# Designing a nanobody against a Tdi1 domain protein

The target is a T6SS immunity protein Tdi1 C-terminal domain-containing protein from Alphaproteobacteria.

Target sequence: MFETFRQNFPIESRAPTDGNPLLNTRIPGLNELLDSFGGASFKQGLYRIIRAQDLAAWNARVNLGFPEAAGRITCFGYDWQGTAFAVDSERLEEGQPGVLMFEPGTGEILEIPANIETFHDALVIENPDAALTANIYVEDWLASGGAQPAYDQCIGYKKPLFLGGEDDISNQELTDLEVYWHIMGQVMAKVKGLPPGTPVDLKGS

Starting nanobody, numbered sequentially along the chain: DVQLVESGGGLVQPGGSLRLSCAASESIIRGRSMAWYRQGPGEQRELVAVINPFGIPSYADSVKGRFTISRDNAKNMVYLLMSNLRPEDTAVYYCNRYNGGPWGQGTQVTVSS

Computed backbone of the complex, before any changes:
């Protein structure tokens, strides 16, 4: 499993592990993914795979910002902007749990038409711009001399898009991943209580 | 400097159909969920339909089964096919990113019995 991913996404660095036992989940592909690639960074920080030791923290982080996902997801990876990817216990793609994408800068939860296997062995290779926003990272951020995020960093929005921030690199900065998710989660919680407005409708669907 | 252009609106009889188009700059649309909104006379702007970068749609309950959102990423276009139109669908229709951004002028849809 993951042979095409391994060929197209060579490991560039790996965060240290604490040597704790590997996960023994029943989630298809997750144990192998984290055993093979846990803590790895790919393509100058475009994509990172979560260390097994960090899963509980990642799940809690995403659930704080997106409480509607509580008890439903297990994270496995994140992109250069800190967007999290998780398996969804409530949806199937080709007979396996489907992937959800959680974007803290936009406040979106997106269904991805893939499972863990097809996400890695097909989708991120065939359509990296949709899956990982690769074109913006390469052509805008890196081309402008933007810093590559370390494992615990991302390129976050200074003003979130759901508050009318521009989707432009002038509104982006290298930031601590945990701080970014915490702040965006708090801001999302505040705006969900506001009446519907022109830039964002935060009450309802 | 025009970032969003809606078109395809017009006057139509109840039960009729229209296809709205949205030409978006790449800086607005690339890698983003796109949406159609509408604003009726004296009403707040409301979400009508959303389409994610993979082409998976969702709809407001009031339009489910009648409206179809689609996108063409190669052309930076978003579409709204409206079928079985009703007088309550009369509104100015806007496209934008799902969580906001700059607004275009919109396109007027009028359903007159």
């Amino acid at each position: 499993m993951f042979e095409t991913f391994r060929q197209n996404f060579p490991i560039e660095s790996r965060a240290p592990t604490d040597g704790n036992p590997l996960l023994n989940t029943r989630i298809p592909g997750l144990n192998e993914l984290l055993d093979s690639f846990g803590g790895a960074s790919f393509k100058q920080g475009l994509y990172r795979i979560i260390r097994a030791q960090d899963l509980a923290a990642w799940n809690a982080r995403v659930n704080l910002g997106f409480p509607e996902a509580a008890g439903r997801i297990t994270c496995f990876g994140y992109d250069w902007q800190g967007t999290a990817f998780a398996v969804d216990s409530e949806r199937l793609e080709e007979g396996q749990p489907g992937v959800l994408m959680f974007e803290p800068g936009t406040g979106e939860i997106l269904e991805i038409p893939a499972n863990i296997e097809t996400f890695h062995d097909a989708l991120v290779i065939e359509n990296p711009d949709a899956a990982l926003t690769a074109n913006i990272y390469v052509e805008d951020w890196l081309a402008s001399g933007g810093a590559q995020p370390a494992y615990d960093q991302c390129i976050g929005y200074k003003k979130p898009l759901f508050l009318g921030g521009e989707d432009d690199i002038s509104n982006q900065e290298l930031t601590d991943l945990e701080v970014y998710w915490h702040i965006m989660g708090q801001v999302m919680a505040k705006v969900k209580g506001l009446p519907p407005g022109t830039p964002v409708d935060l009450k309802g669907s | 400097d025009v970032q969003l252009v809606e078109s395809g609106g017009g006057l139509v009889q109840p039960g009729g159909s229209l296809r709205l188009s949205c030409a978006a700059s790449e800086s607005i649309i690339r890698g983003r969920s796109m949406a159609w909104y509408r604003q009726g006379p004296g009403e707040q702007r409301e979400l009508v339909a959303v389409i994610n970068p993979f082409g998976i749609p969702s709809y407001a309950d009031s339009v489910k089964g009648r409206f179809t959102i689609s996108r063409d990423n190669a052309k930076n276009m978003v579409y709204l096919l409206m079928s079985n139109l009703r007088p309550e669908d009369t509104a100015v229709y806007y496209c934008n990113r799902y969580n906001g951004g700059p607004w275009g002028q919109g396109t007027q849809v009028t359903v007159s019995s």

All structures and binding outcomes here are computed predictions, not laboratory measurements.

## 1. F54I

Q: The nanobody's F54, in CDR2, rests against target residues I112, P113, L123, A130 and A131. What happens to predicted binding with F54I?

A: It likely goes down, and the variant has no reliably modelled pose. Isoleucine is hydrophobic too, but its smaller, branched shape may not cover this patch as a flat ring does.

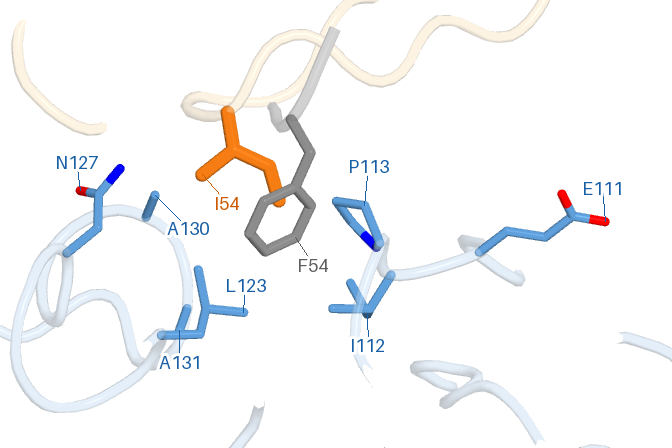
F54I near target I112, P113 and L123, with the old side chain in gray, the new one in orange and target residues in blue. Only one of the repeated predictions is pictured each time, with dashes for its possible hydrogen bonds; the text goes by what most predictions agree on, which may be fewer bonds.

## 2. I56T

Q: Also in CDR2, I56 lies against the target's E111 and P113. Is the I56T variant predicted to bind more strongly?

A: No, it appears comparable, though its placement on the target is uncertain. Threonine keeps isoleucine's branching, which may be enough here. The starting nanobody remains the best design so far.

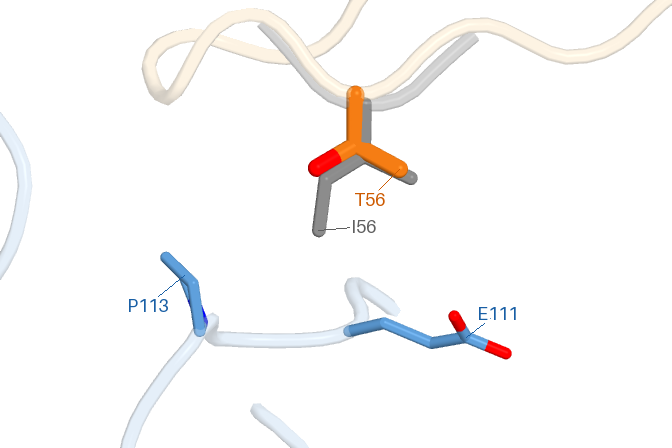
I56T beside target E111 and P113.

## 3. R32S

Q: In CDR1, R32 forms salt bridges with target E103 and D167 and a hydrogen bond with Y157. If we make R32S, do we lose predicted affinity?

A: Yes, predicted affinity falls, and no dependable pose emerges. Serine is short and neutral, so it probably cannot reach these partners or balance their negative charge.

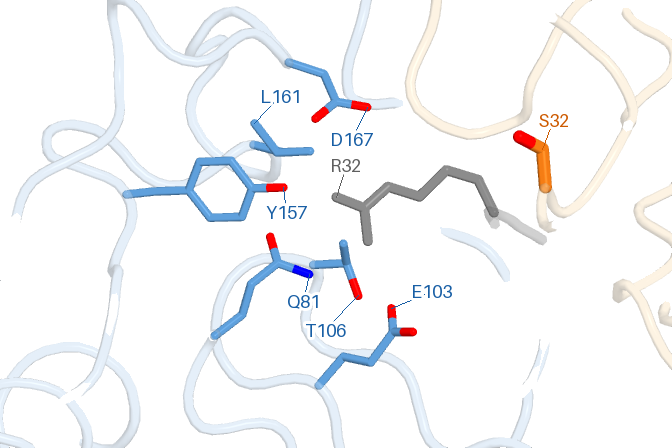
R32S with target E103, Y157 and D167.

## 4. F54M

Q: F54M puts a flexible chain in place of the ring that meets the target's hydrophobic patch around I112 and L123. Is predicted binding lost?

A: Yes, it declines, and the model cannot place the variant with confidence. Methionine can adapt to many pockets, but it may pack less well here than a rigid ring.

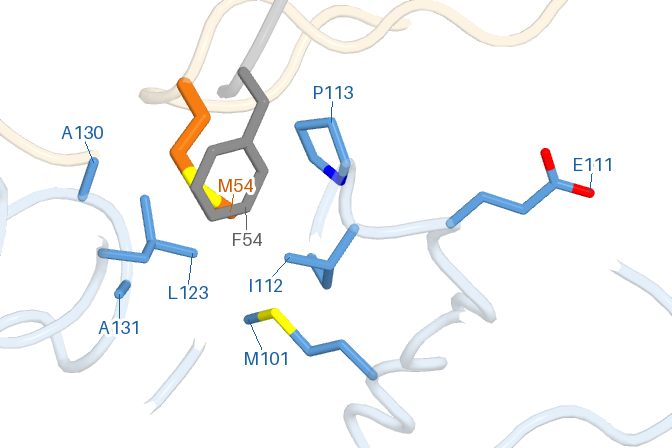
F54M among target M101, I112, P113 and L123.

## 5. F54Y

Q: F54Y adds a hydroxyl to the ring lying against target I112, P113, L123, A130 and A131. What happens to modelled binding?

A: It likely goes down, with the pose left unresolved. The hydroxyl may crowd the patch, or be buried without a hydrogen-bond partner to make up for the water it sheds.

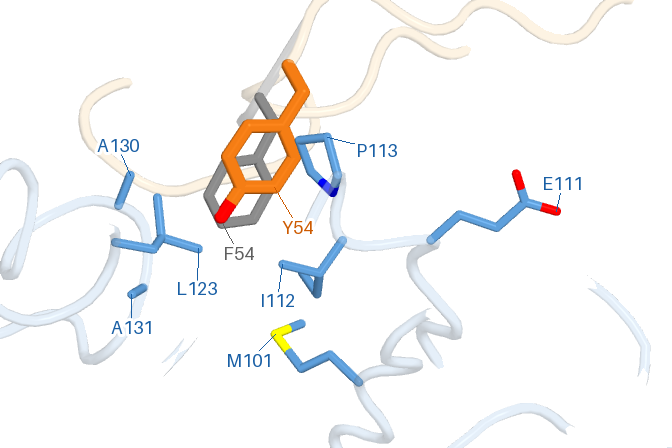
F54Y near target I112, L123, A130 and A131.

## 6. R32I

Q: R32I puts a hydrophobic side chain where arginine meets target E103, Y157 and D167. Is this variant predicted to bind more strongly?

A: No, it appears to bind more weakly, and its pose is unreliable. Isoleucine's side chain forms neither salt bridges nor hydrogen bonds, so it probably leaves these polar groups unsatisfied.

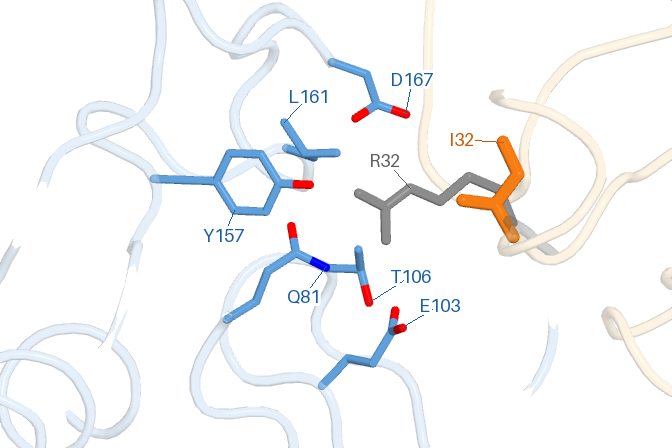
R32I with target E103, Y157 and D167.

## 7. Y98T

Q: In CDR3, Y98 leans on E108, in a strand of the target. If we make Y98T, do we lose predicted affinity?

A: No, we gain it. T98 hydrogen-bonds to E108, and a small hydroxyl-bearing side chain plausibly suits that carboxylate better than a bulky ring.

Next door, the nanobody's N99 picks up contact with target L161 and loses its hydrogen bond to the backbone of T106. R32 also gives up its salt bridge with E103. Y98T carries forward into the best design so far.

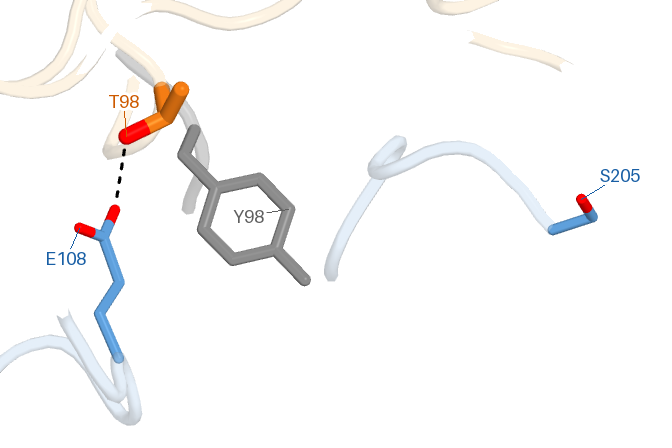
Y98T with target E108 and S205.

## 8. F54W

Q: With T98 in place, F54 still sits against target I112, P113, L123, A130 and A131. Is predicted binding lost with the larger ring system of F54W?

A: Yes, it declines, and no convincing pose is found. Tryptophan may be too bulky. Together with tyrosine, it suggests that being aromatic is not enough for this patch.

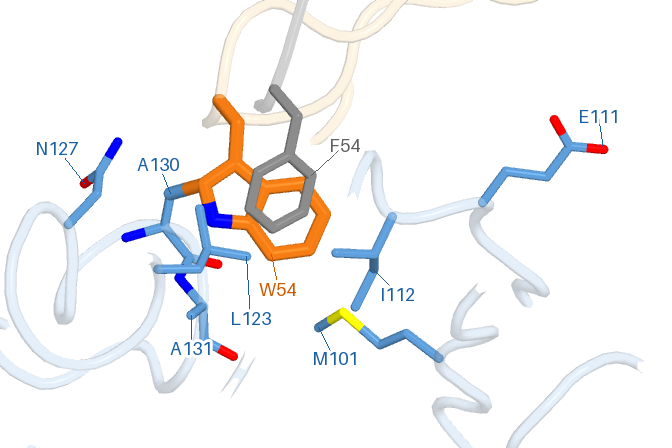
F54W near target I112, L123, A130 and A131.

## 9. S33N

Q: In the best design so far, S33 of CDR1 only grazes the target's E108 and L110. What happens to predicted binding with S33N?

A: It likely drops sharply, and the pose becomes uncertain. Such light contacts do not explain so large an effect. Asparagine may lack room, or it may disturb the loop.

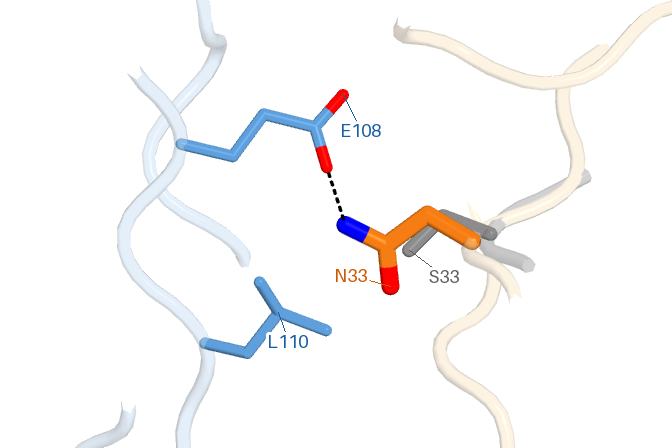
S33N beside target E108 and L110.

## 10. R97V

Q: In CDR3, R97 lies against target D167 and forms a salt bridge with it. Is the R97V variant predicted to bind more strongly?

A: No, it appears to bind more weakly. V97 makes no lasting contact with the target, and the nanobody shifts. R32 loses its hydrogen bond to target Y157, and N99 comes away from L161. The charge pair with D167 probably helps hold the neighboring contacts in position.

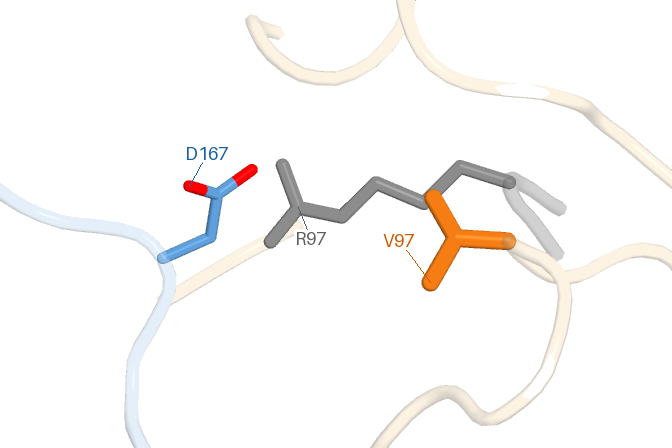
R97V with target D167.

## 11. R32S with T98

Q: In the design carrying T98, R32 bonds to target Y157 and D167 but no longer to E103. If we make R32S here, do we lose predicted affinity?

A: Yes, it falls, and the model settles on no clear pose. Even without E103, the remaining partners seem to need arginine's reach and charge.

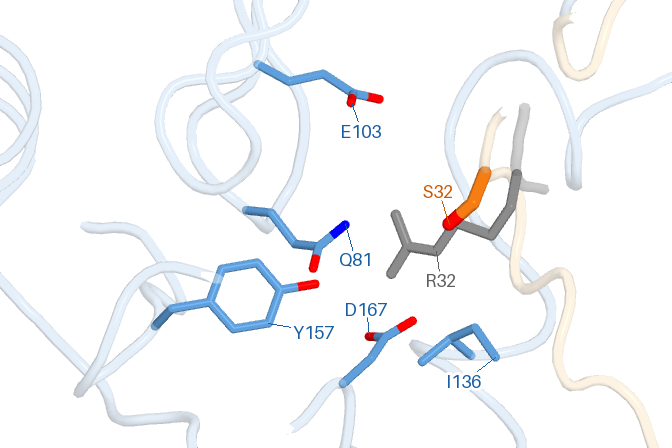
R32S with target E103, I136, Y157 and D167.

## 12. F54V

Q: F54V places a short, branched side chain where the ring spans target I112, P113, L123, A130 and A131. Is predicted binding lost?

A: Yes, it declines steeply, with no trustworthy pose. Valine is the smallest replacement tried here so far, and it probably leaves much of the hydrophobic patch uncovered.

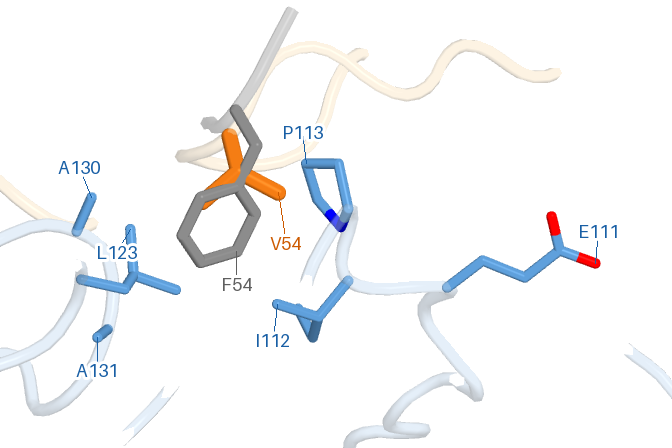
F54V near target I112, P113, L123 and A130.

## 13. S33G

Q: S33G removes the side chain that brushes target E108 and L110. What happens to modelled binding?

A: It likely goes down a long way, and the placement is doubtful. Since both larger and smaller residues fare badly, crowding cannot be the whole story. Serine may support the loop's shape, though its target contacts do not show this.

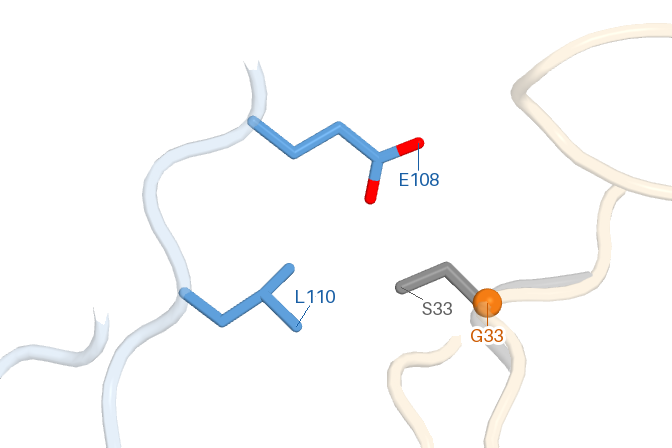
S33G beside target E108 and L110.

## 14. N52Y

Q: In CDR2, N52 hydrogen-bonds to the backbone of target E111. Is the N52Y variant predicted to bind more strongly?

A: No, it appears to bind far more weakly, and it cannot be positioned reliably. A bond to the backbone needs precise distance and direction. Tyrosine's ring probably cannot reproduce the geometry of asparagine's compact amide.

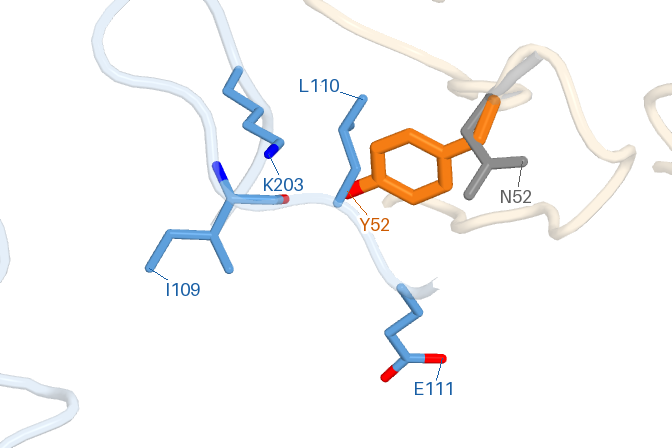
N52Y, with the variant laid onto the earlier design's pose, near target I109, L110 and E111.

## 15. N99F

Q: In CDR3, N99 touches L161, in a loop of the target. If we make N99F, do we lose predicted affinity?

A: No, we gain it. F99 nestles against target T106, L161 and F162, a largely nonpolar surface that probably suits a phenyl ring better than an amide.

R32 regains its salt bridge with E103, and the nanobody's P53 trades contact with target A130 for L110. N99F joins Y98T in the best design so far.

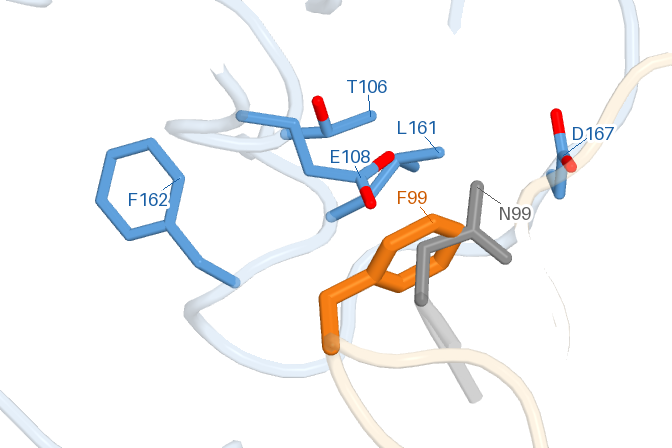
N99F with target T106, L161 and F162.

## 16. R32V

Q: With F99 present, R32 again pairs with target E103 and D167 and hydrogen-bonds to Y157. Is predicted binding lost with R32V?

A: Yes, it declines heavily, leaving no credible pose. Like serine and isoleucine, valine lacks the length and positive charge that this acidic site seems to need.

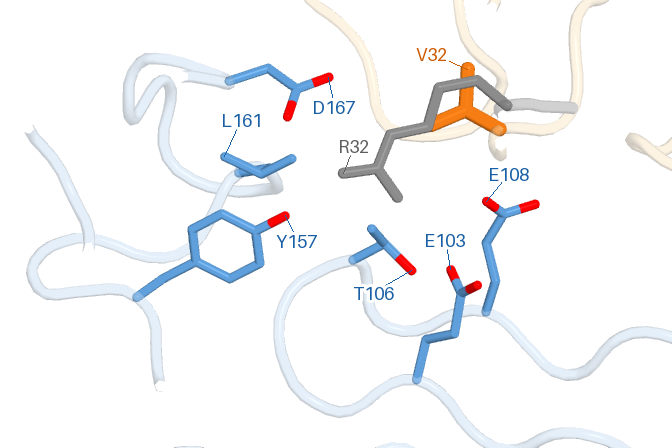
R32V with target E103, Y157 and D167.

## 17. G31A

Q: In CDR1, G31 makes no consistent contact with the target. What happens to predicted binding with G31A?

A: It likely goes up, by a large margin. A31 packs against target T133, and the pose shifts. The nanobody's S27 gains hydrogen bonds to target N135, and the backbone of its framework residue D1 bonds to D168. Meanwhile, R30 loses its contact with I136 and its salt bridge with D140, and R32 lets go of E103.

The added methyl group may both fill a small gap and stiffen the loop, since alanine allows fewer backbone shapes than glycine. G31A is kept alongside Y98T and N99F.

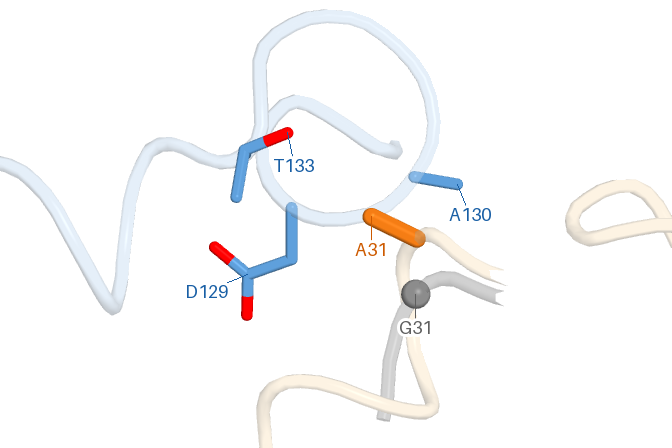
G31A near target D129, A130 and T133.

## 18. R97N

Q: In the design carrying A31, R97 still forms its salt bridge with target D167. Is the R97N variant predicted to bind more strongly?

A: No, it appears to bind more weakly. N97 holds no stable contact with the target, and the pose moves. F54 gains contact with target M101, but the nanobody's I28 leaves D167 and F99 leaves E108. As with valine, the likely problem is a side chain too short and uncharged to pair with D167, so R97 stays.

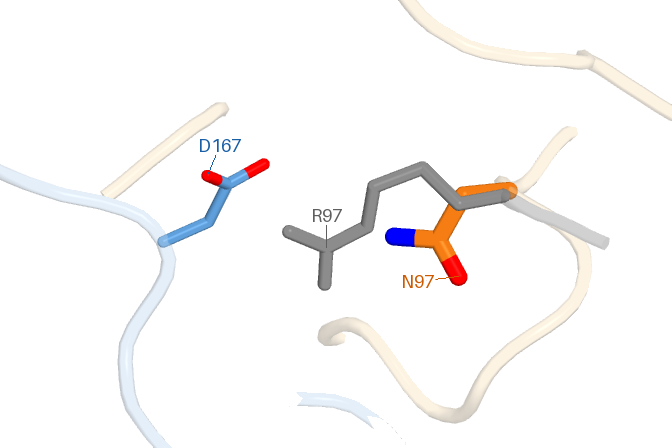
R97N with target D167.

## What this target wants

The best design overall combines G31A, Y98T and N99F. It is predicted to bind far better than the starting nanobody, and its interface is modelled with confidence.

Final sequence: DVQLVESGGGLVQPGGSLRLSCAASESIIRARSMAWYRQGPGEQRELVAVINPFGIPSYADSVKGRFTISRDNAKNMVYLLMSNLRPEDTAVYYCNRTFGGPWGQGTQVTVSS

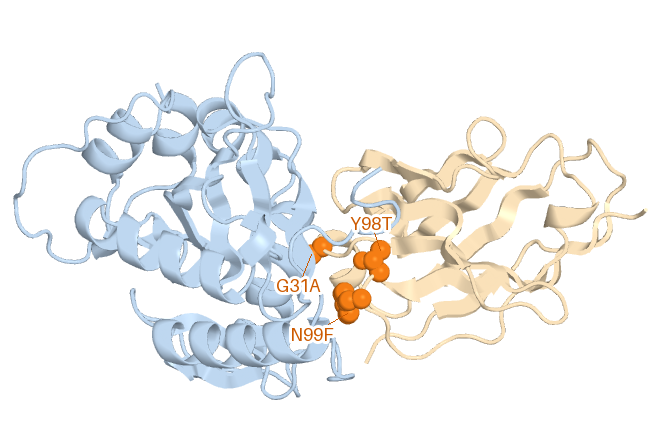
The final complex, with the target in pale blue, the nanobody in pale orange and side chains that differ from the start as orange spheres.

The predictions favor phenylalanine on two hydrophobic surfaces: the nanobody's F54 against the target patch around I112, P113 and L123, and F99 near L161. They also favor long, positive side chains facing target D167, supplied by R32 and R97, with R32 reaching Y157 as well.

Elsewhere, they favor compact residues. The nanobody's T98 hydrogen-bonds to target E108, N52 bonds to the backbone of E111, and A31 fits against T133. Serine is preferred at position 33 for reasons the contacts leave unclear. Position 56 may tolerate threonine, although that pose is uncertain.

The predictions argue against smaller, larger, more flexible or more polar substitutes for F54, and against neutral replacements for R32 or R97. They also disfavor a bulky ring at position 52 and asparagine or glycine at position 33.